A protein surface that mixes exposed hydrophobic side chains with hydroxyls, charges and open backbone poses a chemical problem: a binder has to cover the oily parts without leaving the polar ones buried and unpaired. The site on this target, a bacterial acyl carrier protein, was such a surface, and the starting design was a helical minibinder of 72 residues. All structures and binding effects described here were computed, and none was tested by experiment.

Target sequence: MPDIKMTDIKNKIREFVLGRFRGYDLQDDENLFSSGYVTSLFAMQLVVFVEQAFGIQVESEDLDIQNFSSIQALGDFVLRKTVQPA

Starting binder sequence: SERQVRILEFFVDQIKPKALKSDDPAALRMRISDNTKALKMLKKDDSPEAKSLAKKIRKFKKQLKAQLKAVQ

Structure prediction before any mutation:
């Protein structure tokens, strides 16, 4: 099993999100959906990016907004899925 | 794909136009553009789920266009 670190996971996700949003002060616990700039299409593209970057699949039982609401939440979700892949 | 349609539908339900705190025209234009791209993706899928979601997105796009007109 690859040694995957939370910091590496969050950095990849942060880079993808910041590629859309200009600015460098996005905090890990900041809610992505409260800003008004995260669209439904972008949110889906983010999930697809996460699936591809980390080799996981988001299943129907994973569809809970708390899993995707911040960089921290996404990092936690990725770690859970890569340690216990379906 | 079927899973991508389900994921898109999930976020469409979570991120509704009325939840916007800002009437910033740039944000509204971006949301309208992304809804248009989502409709193009869904047009390639004949499933009832994709057709139902496309109808919902067209409704939201109309609402966003009305909001944009109101702030210009």

In the starting model, the binder's first helix laid I7, L8, F10 and F11 across a patch that included target M44, V47, I65 and F68. Its second helix ran past target R20, Y37, T39 and L41. Each mutant carried one binder substitution and was compared with the current lead, initially the starting design.

The first mutant changed Q to Y at position 14 and was predicted to bind far better. On the first helix, the glutamine had touched only target I65, whereas tyrosine reached F33 as well, suggesting that its broad ring covered more hydrophobic surface. Nearby, binder I15 settled against target T39 and S40, while binder F11 and V12 lost backbone hydrogen bonds to S40. This mutant became the current lead.

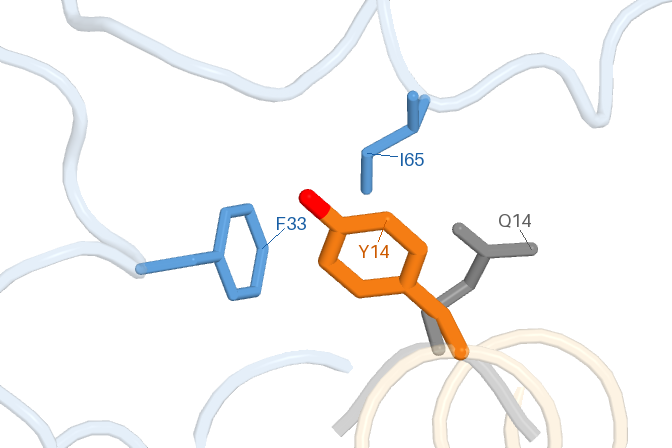
Q to Y at position 14 beside target F33 and I65, with the old side chain in gray, the new one in orange and target residues in blue. Dashes in these pictures mark polar contacts in a single prediction; the description keeps to bonds found in a majority of the models.

With V to N at position 12, the design was expected to be a weaker binder. Valine had only grazed target S40, and asparagine made a backbone hydrogen bond to it, so the contacts did not explain the loss. Asparagine's modest tendency to form helices may have contributed. Valine stayed.

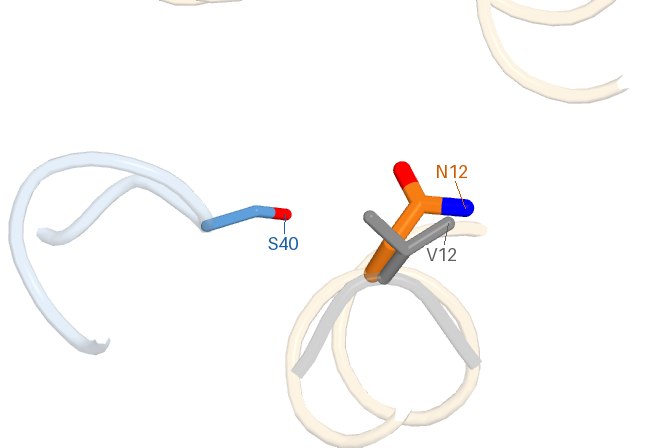
V to N at position 12, next to target S40.

Changing Y to V at position 14 gave a mutant predicted to bind worse. Valine still touched target I65 but fell short of F33. The backbone hydrogen bonds to target S40 returned without rescuing the design, which suggested that the ring's reach was worth more than those bonds. Tyrosine was kept.

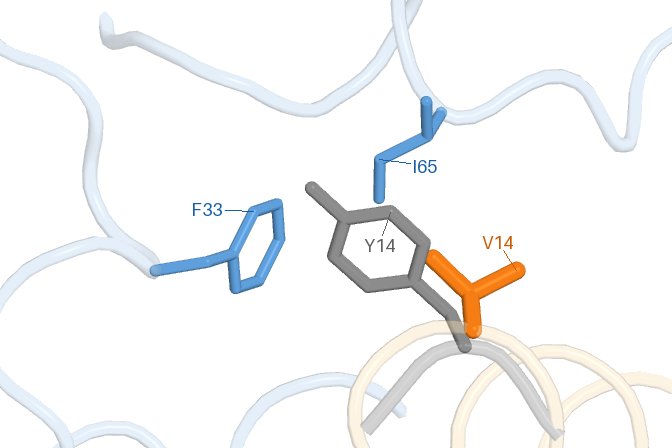
Y to V at position 14, with target F33 and I65.

The substitution of F to W at position 10 was expected to make a weaker binder and was dropped. Both rings lay against target L63, D64, I65 and F68, but binder R6 lost its hydrogen bond to target S60, and binder F11 left target I65. The larger indole may have displaced its neighbors without finding new partners.

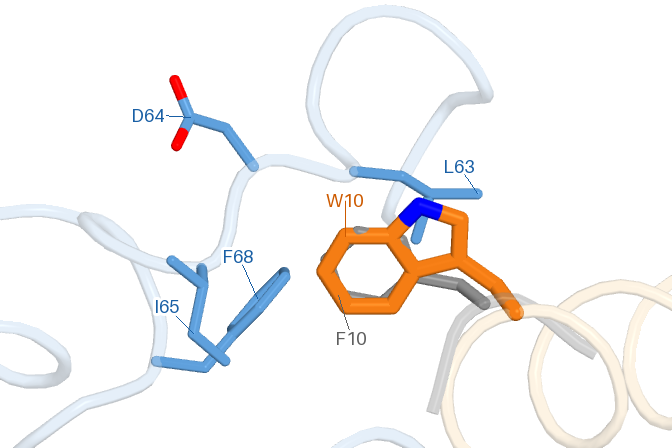
F to W at position 10, among target L63, D64, I65 and F68.

Predicted binding stayed about the same after F to M at position 11. Methionine preserved contact with target F33, S40, A43 and F68 but gave up M44, V47 and I65. The contacts did not explain why this cost so little, though a flexible hydrophobic chain may have filled the space adequately. The current lead retained phenylalanine.

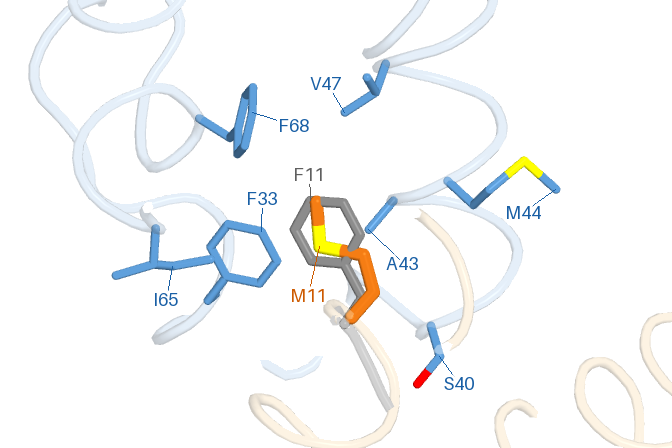
F to M at position 11, with target F33, S40, A43, M44, V47, I65 and F68.

A mutant with L to I at position 8 was predicted to bind far worse. Leucine had rested on target S40 and M44, while isoleucine reached only M44. Contacts shifted along the first helix: despite some new ones, binder Q4, I7 and F10 lost target V48, M44 and F68, respectively. Isoleucine branches closer to the backbone, and that shape may have changed how the helix sat. Leucine remained.

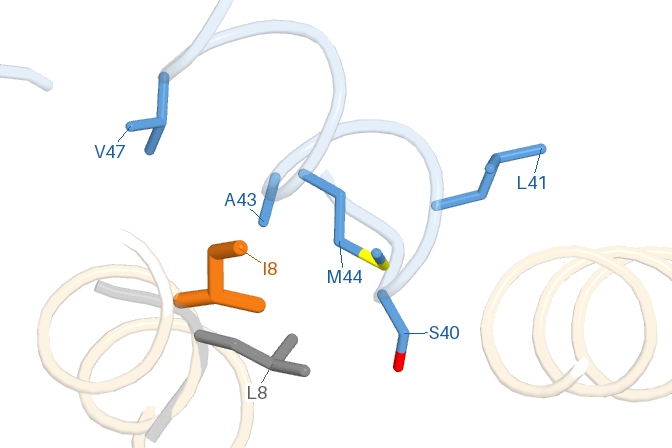
L to I at position 8, near target S40, L41, A43, M44 and V47.

On the second helix, D to N at position 34 left expected binding essentially unchanged. Like aspartate, asparagine formed hydrogen bonds to target T39 and the backbone of L41, although it no longer nestled against L41. The negative charge therefore seemed dispensable in this setting. The substitution was not adopted.

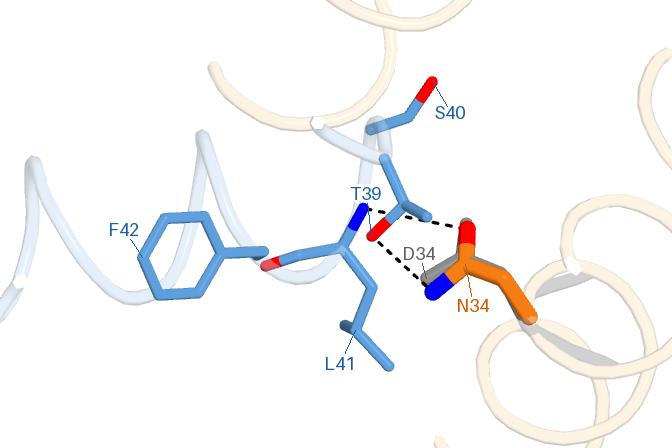
D to N at position 34, alongside target T39, S40, L41 and F42.

Near the start of the first helix, Q to L at position 4 produced what was expected to be a stronger binder. Glutamine had leaned on target V48, and leucine only brushed M44 and V48, so closer packing did not account for the gain. Leucine may have stabilized the helix or better suited these nonpolar surroundings. It joined Y14 in the current lead.

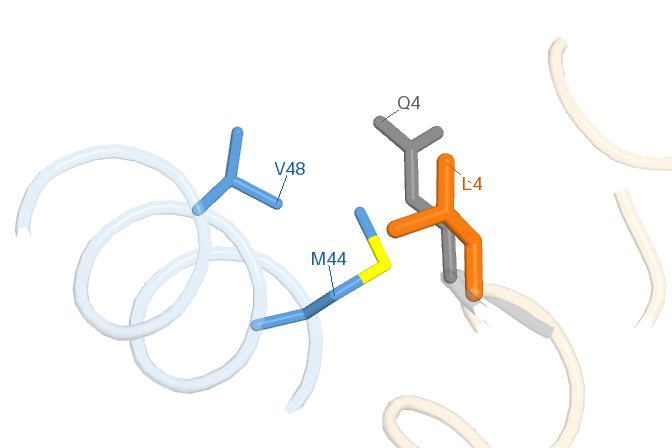
Q to L at position 4, near target M44 and V48.

The mutant with R to H at position 31 was predicted to bind better. From the second helix, arginine had made hydrogen bonds to the backbone of target G36 and V38. Histidine kept the G36 bond and rested against T39, perhaps because a compact ring fitted this loop more comfortably. Among other shifts, binder D34 gained a salt bridge to target R20 while losing its bond to the L41 backbone, and binder F11 regained its backbone bond to target S40. H31 was carried forward with L4 and Y14.

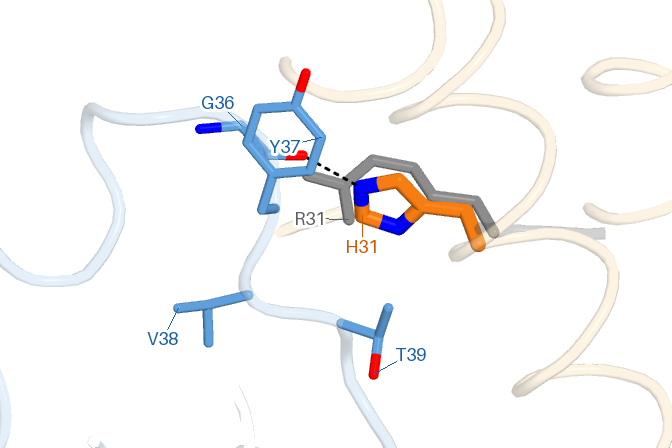
R to H at position 31, beside target G36, Y37, V38 and T39.

Little changed in predicted binding with A to S at position 27, also on the second helix. Serine maintained alanine's contact with target Y37 and added a hydrogen bond to the backbone of G36. That bond may only have repaid the cost of taking water from the hydroxyl. Alanine was retained.

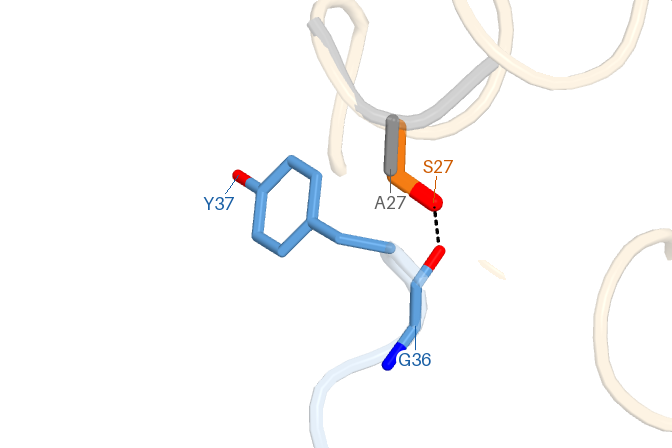
A to S at position 27, with target G36 and Y37.

In the loop between the binder's helices, D to H at position 24 was expected to leave binding about level. Aspartate's hydrogen bond to target Y37 gave way to a glancing contact, suggesting that the bond contributed little. The current lead was unchanged.

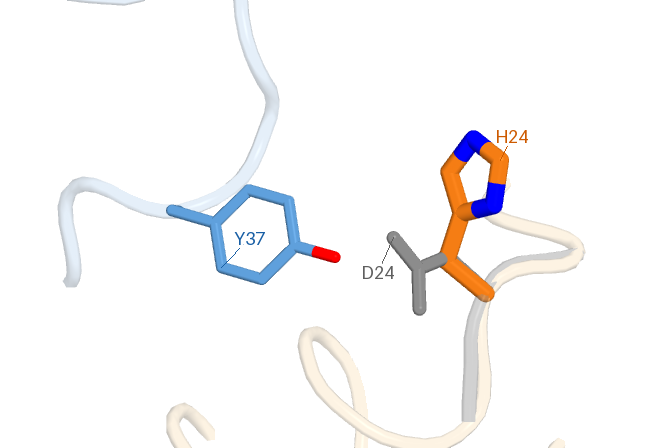
D to H at position 24, near target Y37.

A change of A to M at position 26 gave a design predicted to bind about as well as the current lead. Alanine, early in the second helix, had scarcely reached target Y37, whereas methionine lay against it. Restraining a long, flexible side chain may have offset the added contact, and the substitution was set aside.

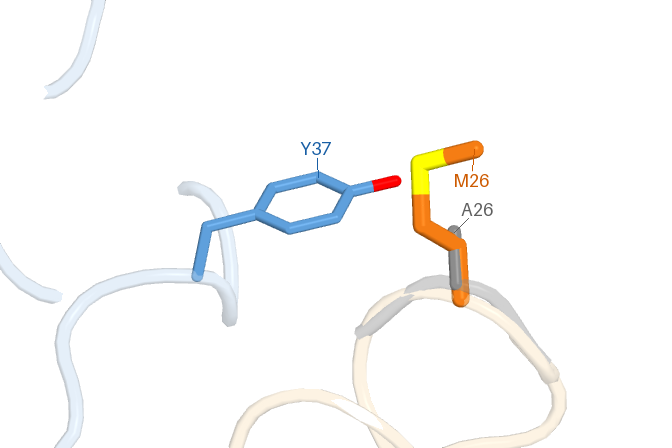
A to M at position 26, next to target Y37.

Back on the first helix, I to L at position 7 made no clear difference to expected binding. Isoleucine had contacted target M44 and V47, and leucine held on to V47 alone. Either hydrophobic shape apparently served here, although exchanging the same pair at position 8 had been costly. Isoleucine stayed.

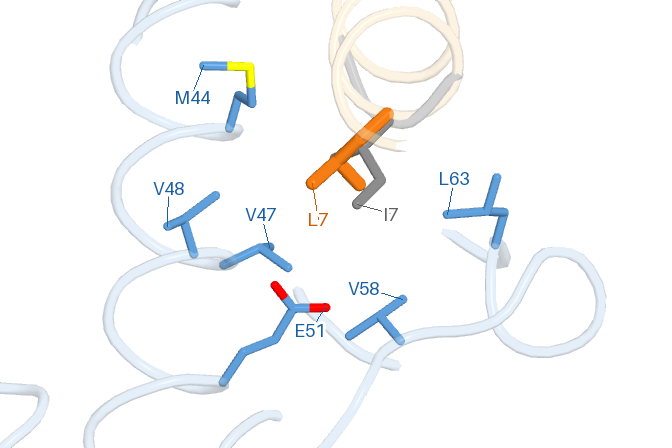
I to L at position 7, with target M44, V47, V48, E51, V58 and L63.

After D to P at position 34, the design was expected to be a far weaker binder. Proline still touched target T39 and L41 but lost the hydrogen bond to T39 and the salt bridge to R20. It also lacks a backbone NH and tends to distort helices. Since neutral asparagine had been tolerated in an earlier lead, lost hydrogen bonding and helix strain seemed likelier causes than charge alone. Aspartate was kept.

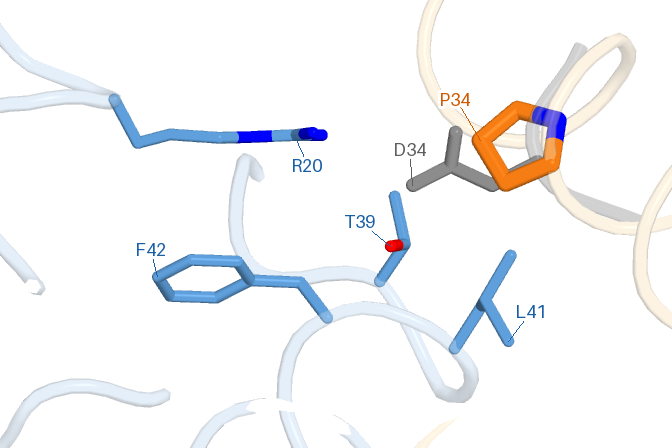
D to P at position 34, among target R20, T39, L41 and F42.

The mutant carrying F to I at position 10 was predicted to bind worse and was discarded. Isoleucine reached target L63 but not D64, I65 or F68, and binder F11 lost its backbone hydrogen bond to target S40. Together with the tryptophan result, this suggested a surface matched to phenylalanine's size and flat shape.

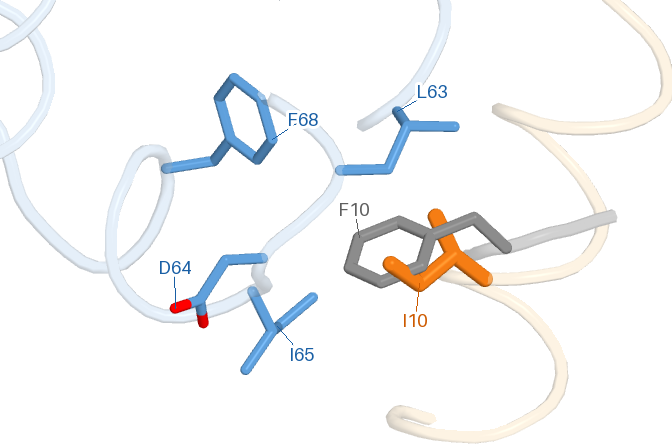
F to I at position 10, with target L63, D64, I65 and F68.

For D to N at position 24, predicted binding was much the same. Both side chains formed a hydrogen bond to target Y37 and, as with histidine, removing the charge appeared to matter little. Aspartate remained in place.

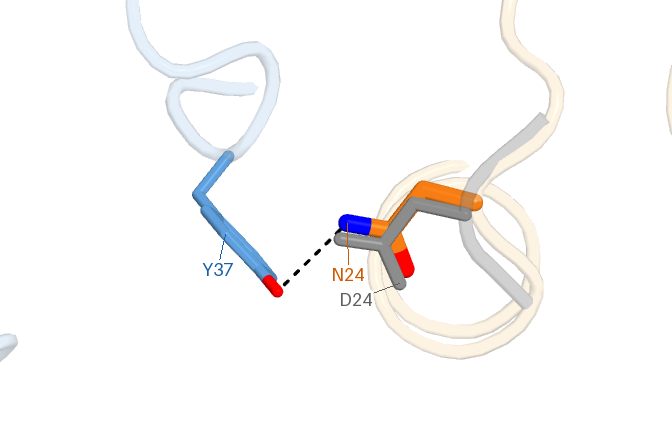
D to N at position 24, beside target Y37.

The best design overall combined Q to L at position 4, Q to Y at position 14 and R to H at position 31. It was predicted to bind far better than the starting design, and its interface was modeled with confidence.

Final binder sequence: SERLVRILEFFVDYIKPKALKSDDPAALRMHISDNTKALKMLKKDDSPEAKSLAKKIRKFKKQLKAQLKAVQ

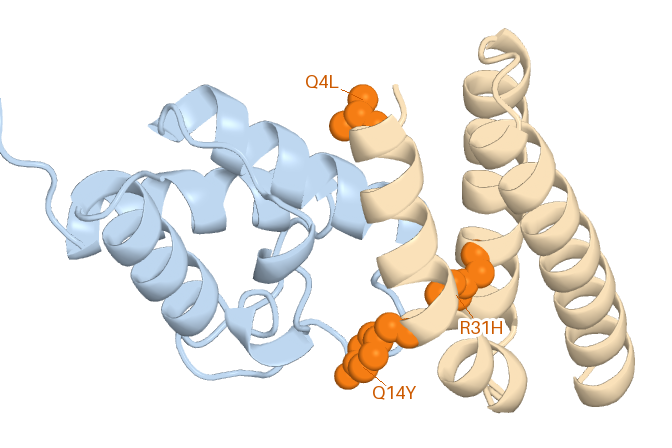
The final complex, with the target in pale blue, the binder in pale orange and the side chains that differ from the start as orange spheres.

For this target, the predictions favored a first helix with a closely fitted hydrophobic face: leucine at position 8 against target S40 and M44, phenylalanine at 10 against L63, D64, I65 and F68, and tyrosine at 14 spanning F33 and I65. Binder positions 7 and 11 also carried the interface but each accepted another hydrophobic side chain, and leucine was preferred to glutamine at 4. On the second helix, they favored histidine at 31 against the target loop from G36 to T39, and a hydrogen-bonding aspartate or asparagine at 34 beside target T39.

Substitutions at binder positions 24, 26 and 27, around target Y37, offered no predicted gain. The choices to avoid were isoleucine at 8 and proline at 34 above all, followed by tryptophan or isoleucine at 10, asparagine at 12 and a short side chain such as valine at 14. Overall, the predictions appeared to reward side chains that fitted the surface and suited their helix more than they rewarded an extra hydrogen bond.